# An antibody Fv against Paenibacillus thioredoxin

The target is thioredoxin from Paenibacillus: MKLPEWTEQELLRRPAVLSLDEHKEGPRYVLLVTPLCGTCQAARRMLEIVAVMDPGLRLGLADINLCRELAGAWRIESVPCLVETRGGRVLRKRYRMEGVPALREWISAGGSP

The starting Fv, numbered sequentially along each chain: VH: QVQLLESGAELARPGASVKLSCKASGYIFTNIEFQWVRQRPGQGLEWIGAIGLLTGTTRYSQKFKGKATLTADTSSSTASMQLSSLASEDSAVYYCARKHRHLDYWGQGTSVTVSS VL: DIQMTQSPSSLSASLGGKVTITCKANQDIDEQLAWYQHKPGKGPRLLIYYADILASGISSRFSGSGSGRDYSFSISNLEPEDAATYYCLQGSGYPPTFGGGTKLEIK

Computed backbone of the complex, before any changes:
């Protein structure tokens, strides 16, 4: 149930070129948080439920205080922020969590058109 | 296996309205989005709008605001599109599609013909 | 709206050959592009998503590539069933927009 914690280096990494029988990586979803943030804790709990319901999702956490380059490069304006990312680039950002149903729909509606 | 079944062909007069439906069956997710696309005779594909099955949240192409109204019924896994104030340029084949990360399943298309 | 310029609008090719279709966006779409096959009387069929990832169950004869504004789609070892119209679709901006389509005929 607990979400993996990702580093800035892992999040900014450009995709490797992999073609041999492995599915190329789809997007990752990272919740950017700070310690002692009540709304971040609520968002984290919602996403832990999402992870149980959708176990194939690449879903994790990062402490934005440890991700200063990323915060600038990805233009993160506030936390909590759920970021859809691929190859070190931002695809979409979401600041209002609104609940598990809304998060699951937002995740499933994004990525590839 | 997932299937999208669209409602049958419609013949309408100018100024009328029609309601098209799209029912998902097979593999059931509640966190899907239905999207609607049309193809006018001899033309390419045009994106109309989308609706979340669970939340009912809608988005529309600017061209179709006021023309199309999307609704969804979660209990029956059915999306509907009402086309209002029909004109000859609304004659087209209308497709629904399911998005669960990708637009991976599409309906067979519903033909709408508007004639005087 | 993001404009997708797809070329060519039509082409004809021989069995066993290879074709390449391009889509150019008027702004960066960051690989948020899919390719569809469309045959009359059927719904579109997803072939490629994220510019270069094959959809489930799609032959490796289909491939995609590109980044930024410029994207390509190829079919190798052409078969008669490949006769269809092909579309790119971008999902970077709203509304999603299709390219103009490419009608492929097999000789």
């Amino acid at each position: 149930m607990k979400l993996p914690e990702w580093t800035e280096q892992e999040l900014l990494r450009r995709p490797a070129v992999l073609s041999l029988d492995e599915h190329k990586e789809g997007p990752r979803y990272v919740l950017l948080v700070t310690p002692l943030c009540g709304t971040c804790q609520a968002a984290r709990r919602m996403l832990e439920i999402v992870a149980v319901m959708d176990p194939g999702l690449r879903l994790g956490l990062a402490d934005i205080n440890l991700c200063r380059e990323l915060a600038g490069a990805w233009r993160i304006e506030s936390v909590p922020c759920l970021v859809e990312t691929r190859g070190g680039r931002v695809l979409r950002k979401r600041y209002r969590m609104e609940g598990v149903p809304a998060l699951r729909e937002w995740i499933s509606a994004g990525g590839s058109p | 296996q997932v299937q999208l079944l669209e409602s049958g062909a419609e013949l309408a007069r100018p100024g009328a309205s029609v309601k098209l439906s799209c029912k998902a069956s097979g593999y059931i997710f509640t966190n899907i989005e239905f999207q609607w696309v049309r193809q006018r005779p001899g033309q390419g594909l045009e994106w109309i709008g989308a609706i979340g099955l669970l939340t009912g949240t809608t988005r529309y192409s600017q061209k179709f605001k006021g023309k199309a109204t999307l609704t969804a019924d979660t209990s029956s896994s059915t999306a509907s599109m009402q086309l209002s104030s029909l004109a000859s340029e609304d004659s087209a084949v209308y497709y629904c599609a399911r998005k669960h990360r990708h637009l991976d399943y599409w309906g067979q298309g519903t033909s709408v013909t508007v004639s005087s | 709206d993001i404009q997708m310029t797809q070329s060519p609008s039509s082409l004809s090719a021989s069995l066993g050959g290879k074709v390449t279709i391009t889509c150019k966006a008027n702004q960066d779409i960051d690989e948020q592009l899919a390719w569809y096959q469309h045959k009359p009387g059927k719904g579109p069929r997803l072939l490629i998503y994220y510019a270069d990832i094959l959809a489930s169950g799609i032959s490796s004869r289909f491939s995609g590539s590109g980044s930024g504004r410029d994207y390509s789609f190829s079919i190798s070892n052409l078969e008669p069933e490949d006769a269809a119209t092909y579309y790119c679709l971008q999902g970077s901006g709203y509304p999603p927009t299709f390219g103009g389509g490419t009608k492929l005929e097999i000789k």

All structures and binding outcomes here are computed predictions, not measurements.

## The heavy-chain loops and CDR-L2

The first variant makes two replacements, H:threonine 55 to asparagine and H:leucine 103 to lysine, and is predicted to diminish binding sharply. (H: and L: mark the antibody's heavy and light chains; residues without a prefix belong to the target.) In the starting design, H:Thr55 of CDR-H2 rests against Pro101 and hydrogen-bonds to Glu105, both on a target helix, while H:Leu103 of CDR-H3 lies against Pro113. The variant has no reliable pose, and either replacement could be responsible. The starting design remains the parent, the best design so far.

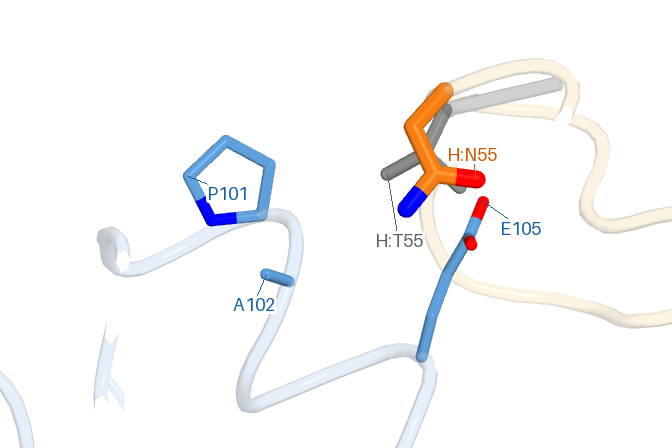
H:Thr55 to asparagine, laid onto the parent's pose near Pro101, Ala102 and Glu105, with the old side chain gray, the new one orange and target residues blue. Each close-up shows one of several predicted models, with close polar atoms joined by dashes; the discussion ignores those that don't recur across predictions.

Changing L:tyrosine 50 to glycine is computed to be highly unfavorable. This CDR-L2 ring touches Pro27, Arg86, Leu91, Gly111 and Ser112, and the residue hydrogen-bonds to the Ser112 backbone. Glycine has no side chain to bridge the target's strands and tail, which probably explains why the complex no longer settles.

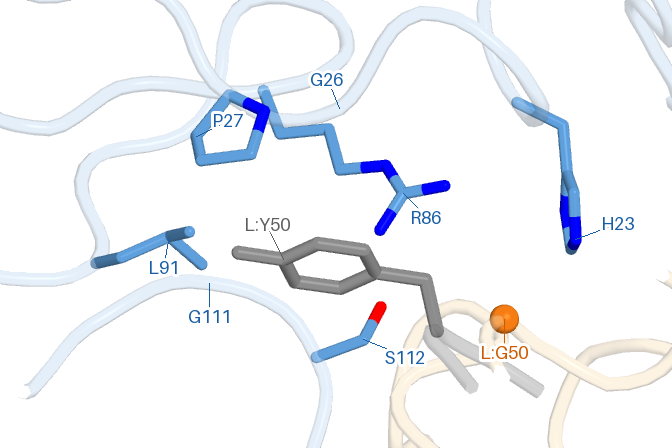
L:Tyr50 to glycine, with Pro27, Arg86, Leu91, Gly111 and Ser112 among the residues drawn.

Together, H:glutamate 33 to glutamine, H:glycine 52 to leucine and H:threonine 55 to aspartate are predicted to destabilize the complex severely. In the parent, H:Glu33 only grazes Ala109, and H:Gly52 only grazes Glu105. The variant puts both bulk and negative charge near that target glutamate, but with no dependable pose the effects cannot be separated.

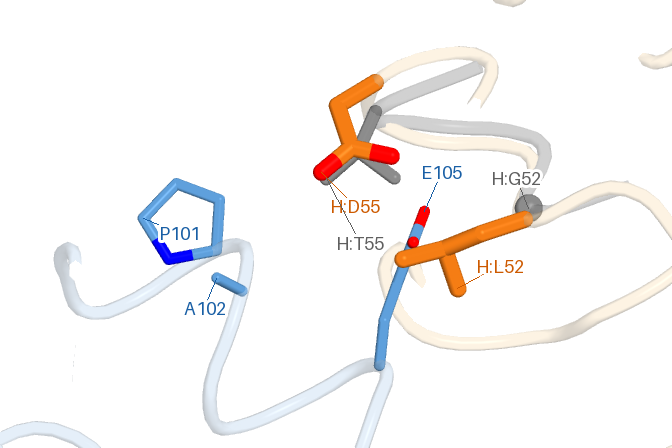
H:Thr55 to aspartate and H:Gly52 to leucine on the parent's pose, beside Pro101, Ala102 and Glu105.

In CDR-H3, H:arginine 101 to histidine with H:leucine 103 to lysine is predicted to impair binding greatly. H:Arg101 lies against Leu57 and forms a main-chain hydrogen bond with Ser108. Histidine could keep that bond but has less reach, and lysine brings a charge to where leucine met Pro113. Either might account for the uncertain docking.

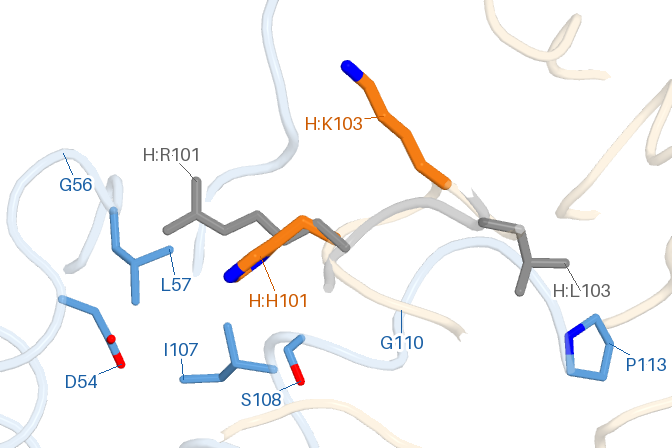
H:Arg101 to histidine and H:Leu103 to lysine, with Leu57, Ser108 and Pro113 among the residues drawn.

## CDR-H1 and CDR-H2 beside the target helix

On its own, H:threonine 57 to isoleucine is predicted to diminish binding. The threonine makes no lasting contact with the target and the variant's placement is uncertain, so the contacts offer no explanation.

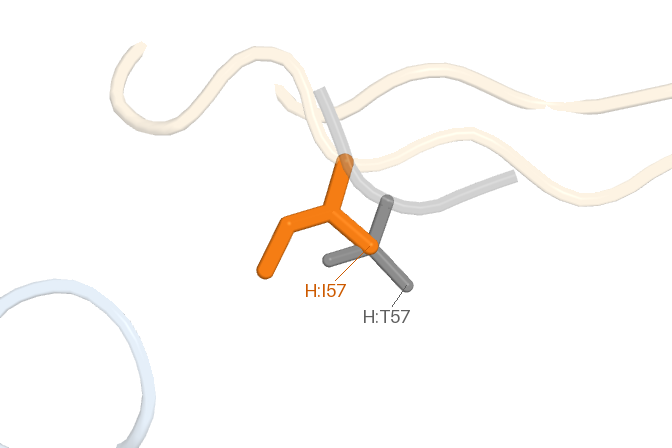
H:Thr57 to isoleucine, with no target residue near enough to draw.

The single replacement H:glycine 52 to leucine is computed to be strongly unfavorable. The glycine sits at the very edge of contact with Glu105, and the leucine variant finds no convincing pose. A large side chain may crowd the helix or distort CDR-H2.

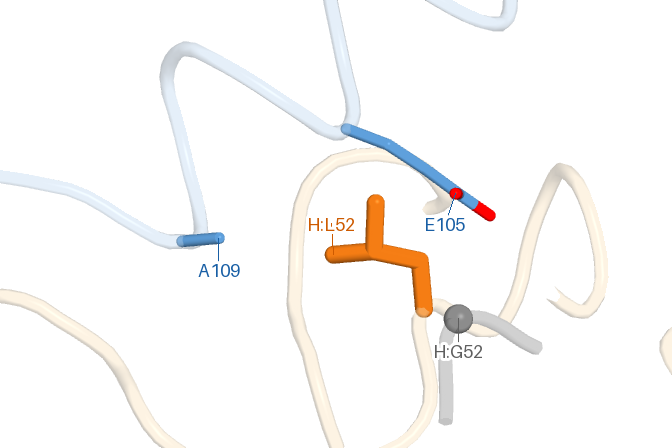
H:Gly52 to leucine on the parent's pose, near Glu105 and Ala109.

Pairing H:threonine 30 to valine with H:glutamate 33 to glutamine is predicted to improve binding. These CDR-H1 positions just brush Arg104 and Ala109, respectively, both before and after. The gain appears nearby, where the backbone of H:Leu53 now hydrogen-bonds to Glu105. Removing a negative charge may ease the approach to this acidic residue, though neither replacement is tested alone. This variant becomes the parent.

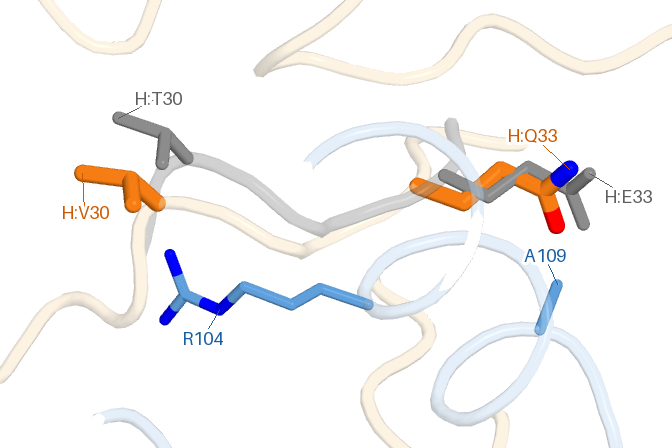
H:Thr30 to valine and H:Glu33 to glutamine, with Arg104 and Ala109.

On the new parent, H:threonine 55 to aspartate, H:threonine 57 to isoleucine and L:proline 96 to arginine are together predicted to impair binding. Of the original residues, only H:Thr55 holds the target steadily, through Pro101 and Glu105. The variant cannot be placed reliably, but an aspartate facing a glutamate is a reasonable suspect.

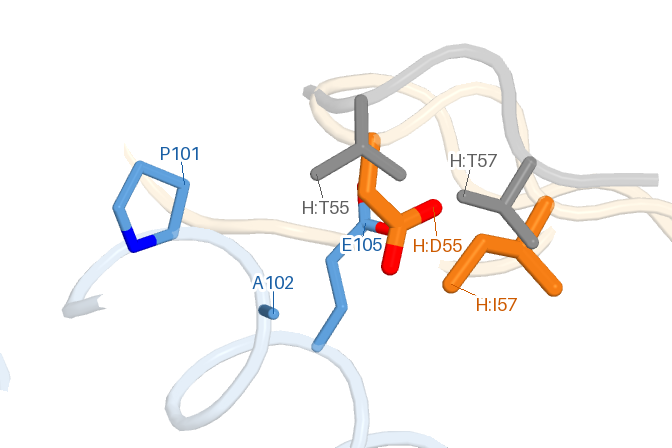
H:Thr55 to aspartate and H:Thr57 to isoleucine on the parent's pose, near Pro101, Ala102 and Glu105.

Tried in this background, H:glycine 52 to leucine is predicted to destabilize the complex badly. The glycine's faint contact with Glu105 again gives way to an unsettled pose, suggesting that the CDR-H1 replacements have made no room for leucine.

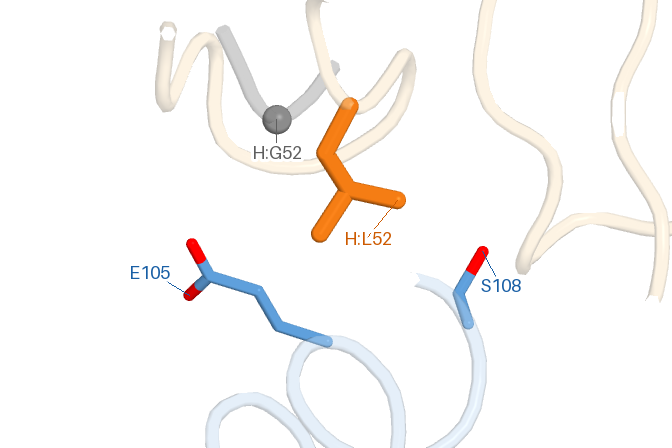
H:Gly52 to leucine, with Glu105 and Ser108.

Repeating H:threonine 57 to isoleucine on this parent is computed to be unfavorable. As before, there is no steady threonine contact to lose and no trustworthy isoleucine pose, so the cause is unclear.

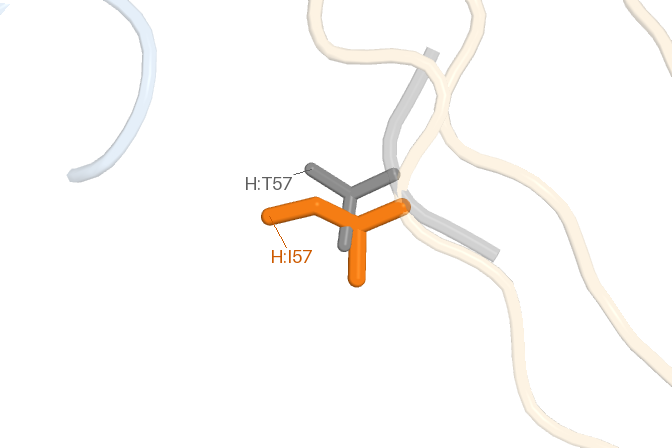
H:Thr57 to isoleucine, with the target too distant to be drawn.

## The helix and the C-terminal tail

Combining H:threonine 55 to aspartate with H:histidine 100 to tyrosine is predicted to diminish binding greatly. In the parent, H:His100 of CDR-H3 leans on Ser108 and hydrogen-bonds to it, while H:Thr55 bonds to Glu105. Two anchors on the same helix change at once, and without a clear pose the tyrosine's own effect is hidden.

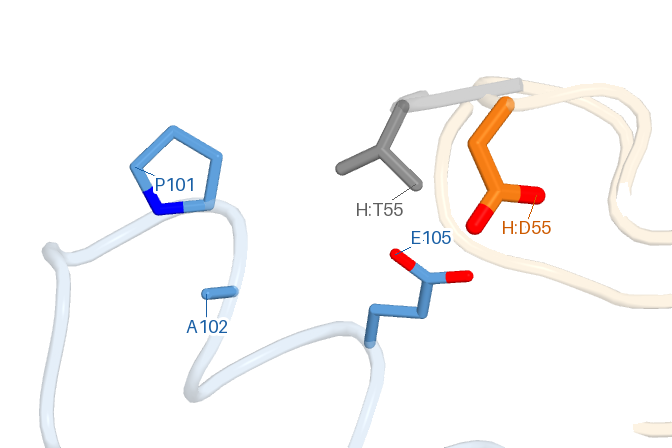
H:Thr55 to aspartate, beside Pro101, Ala102 and Glu105.

A variant with H:glycine 52 to leucine, H:threonine 55 to aspartate and L:serine 56 to aspartate is predicted to impair binding severely. It alters two residues next to Glu105, along with a CDR-L2 serine that has no regular target contact, and it fails to dock consistently. The leucine could be enough, given its behavior alone.

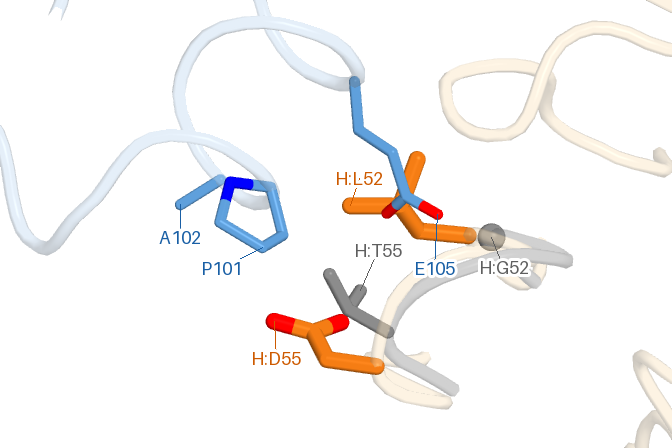
H:Gly52 to leucine and H:Thr55 to aspartate on the parent's pose, near Pro101, Ala102 and Glu105.

Taken together, H:threonine 57 to isoleucine, H:histidine 100 to tyrosine and L:proline 96 to arginine are predicted to boost binding. The pose shifts, and all three new side chains engage. Position H:57, previously without a steady contact, now lays its isoleucine against Pro101 and Glu105. H:Tyr100 still rests on Ser108 but trades histidine's hydrogen bond there for one to Asp54, plausibly through its longer reach. In CDR-L3, L:Arg96 hydrogen-bonds to the backbone of Pro113, the last residue of the target sequence, where proline had no lasting contact.

Elsewhere, H:Asn31 and H:Gln33 gain hydrogen bonds to Glu105, and H:Gln33 settles against Ser108. In exchange, H:Asn31 leaves Arg104, H:Leu54 leaves Pro101, and H:Leu53 loses its bond to Glu105. No single replacement can take the credit, and since isoleucine alone is computed to be unfavorable, its contacts probably depend on the shifted pose. All three are carried into the new parent.

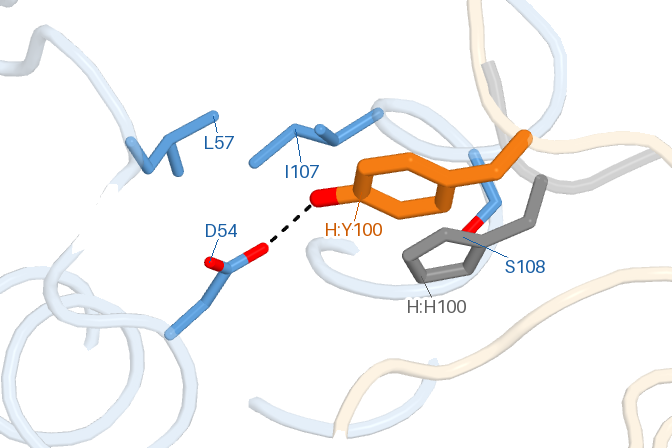
H:His100 to tyrosine, with Asp54, Leu57, Ile107 and Ser108.

By itself, H:threonine 55 to aspartate is computed to be very unfavorable. The parent's threonine still hydrogen-bonds to Glu105, and the variant has no well-defined pose. Aspartate would swap a hydroxyl donor for a carboxylate that repels the glutamate, which may also have contributed to the earlier losses with this replacement.

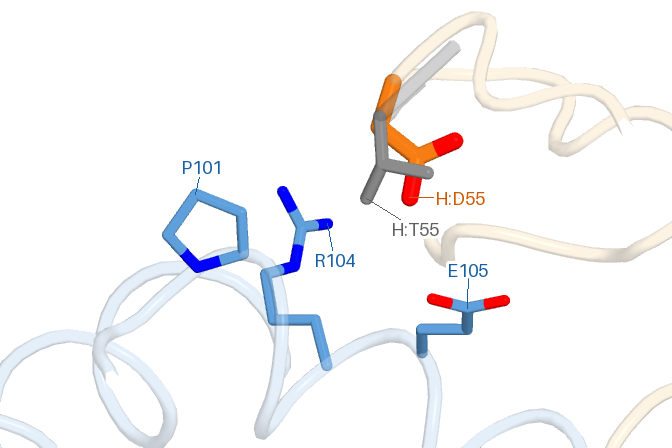
H:Thr55 to aspartate, with Pro101, Arg104 and Glu105.

The replacement H:leucine 103 to serine is predicted to stabilize the complex. Since the shift, the leucine only skims Ser112, and serine does the same. The one new contact is between L:Tyr50 and Gly110. A smaller, uncharged side chain may let the target's tail settle between the antibody chains, although the contacts show little of this directly. The serine joins the parent.

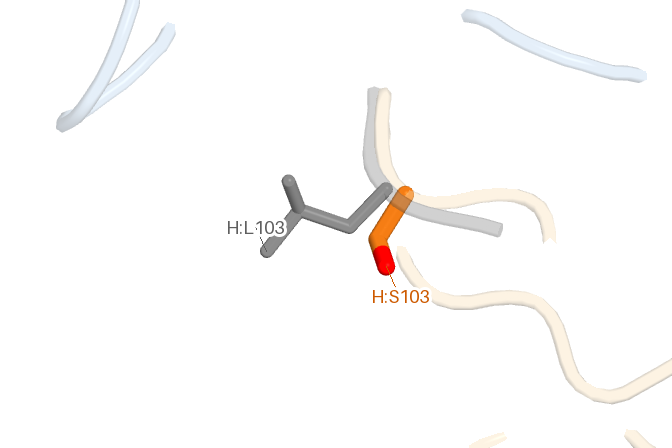
H:Leu103 to serine, with no target residue within drawing range.

Making H:threonine 55 to aspartate alongside L:serine 56 to aspartate is predicted to diminish binding steeply. H:Thr55 both touches Glu105 and hydrogen-bonds to it, whereas L:Ser56 has no persistent partner. The pose is again unreliable, and repulsion from Glu105 is the simplest reading. The parent is kept.

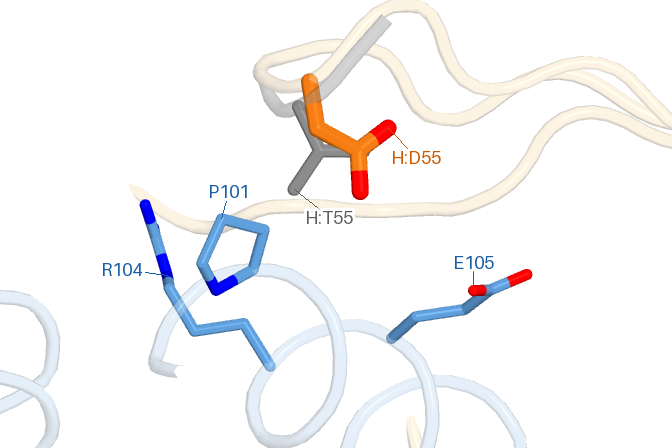
H:Thr55 to aspartate, near Pro101, Arg104 and Glu105.

## The whole interface

The best design carries H:Val30, H:Gln33, H:Ile57, H:Tyr100, H:Ser103 and L:Arg96. It is predicted to bind far better than the starting Fv, and its interface is modelled with confidence.

Its sequence is: VH: QVQLLESGAELARPGASVKLSCKASGYIFVNIQFQWVRQRPGQGLEWIGAIGLLTGITRYSQKFKGKATLTADTSSSTASMQLSSLASEDSAVYYCARKYRHSDYWGQGTSVTVSS VL: DIQMTQSPSSLSASLGGKVTITCKANQDIDEQLAWYQHKPGKGPRLLIYYADILASGISSRFSGSGSGRDYSFSISNLEPEDAATYYCLQGSGYPRTFGGGTKLEIK

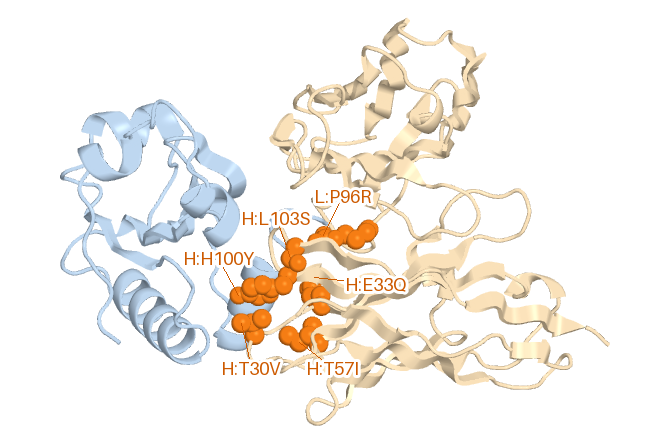
The final complex, with the target pale blue, the binder pale orange and side chains that differ from the start as orange spheres.

Along the target helix, the predictions favor neutral hydrogen-bond donors around Glu105, supplied by H:Asn31, H:Gln33 and H:Thr55, with H:Asn31 also bonding to Ser108. In this pose, the nonpolar H:Ile57 covers Pro101 and the aromatic H:Tyr100 rests on Ser108, though its bond to Asp54 does not persist in the final model. The long side chain of H:Arg101 reaches Leu57 and Ile107, while its backbone pairs with Ser108 and Ser112.

At the tail, the models favor donors for the Pro113 backbone, here H:Gln35 and L:Arg96, with L:Ala34, L:Leu89 and H:Lys99 enclosing the proline. A small serine is preferred to leucine at H:103. The strands call for a large, polar aromatic at L:50, where tyrosine hydrogen-bonds to Glu84 and Arg92 and spans Leu91, Gly110 and Gly111. Beside it, the acidic L:Asp52 forms a salt bridge with Arg89.

The predictions argue most clearly against negative charge at H:55, leucine's bulk at H:52 and removal of the L:50 ring. Lysine at H:103, asparagine at H:55 and histidine at H:101 appear only in unfavorable combinations, so the case against each is weaker. Isoleucine at H:57 is favored only together with H:Tyr100 and L:Arg96, and the three are best treated as a set.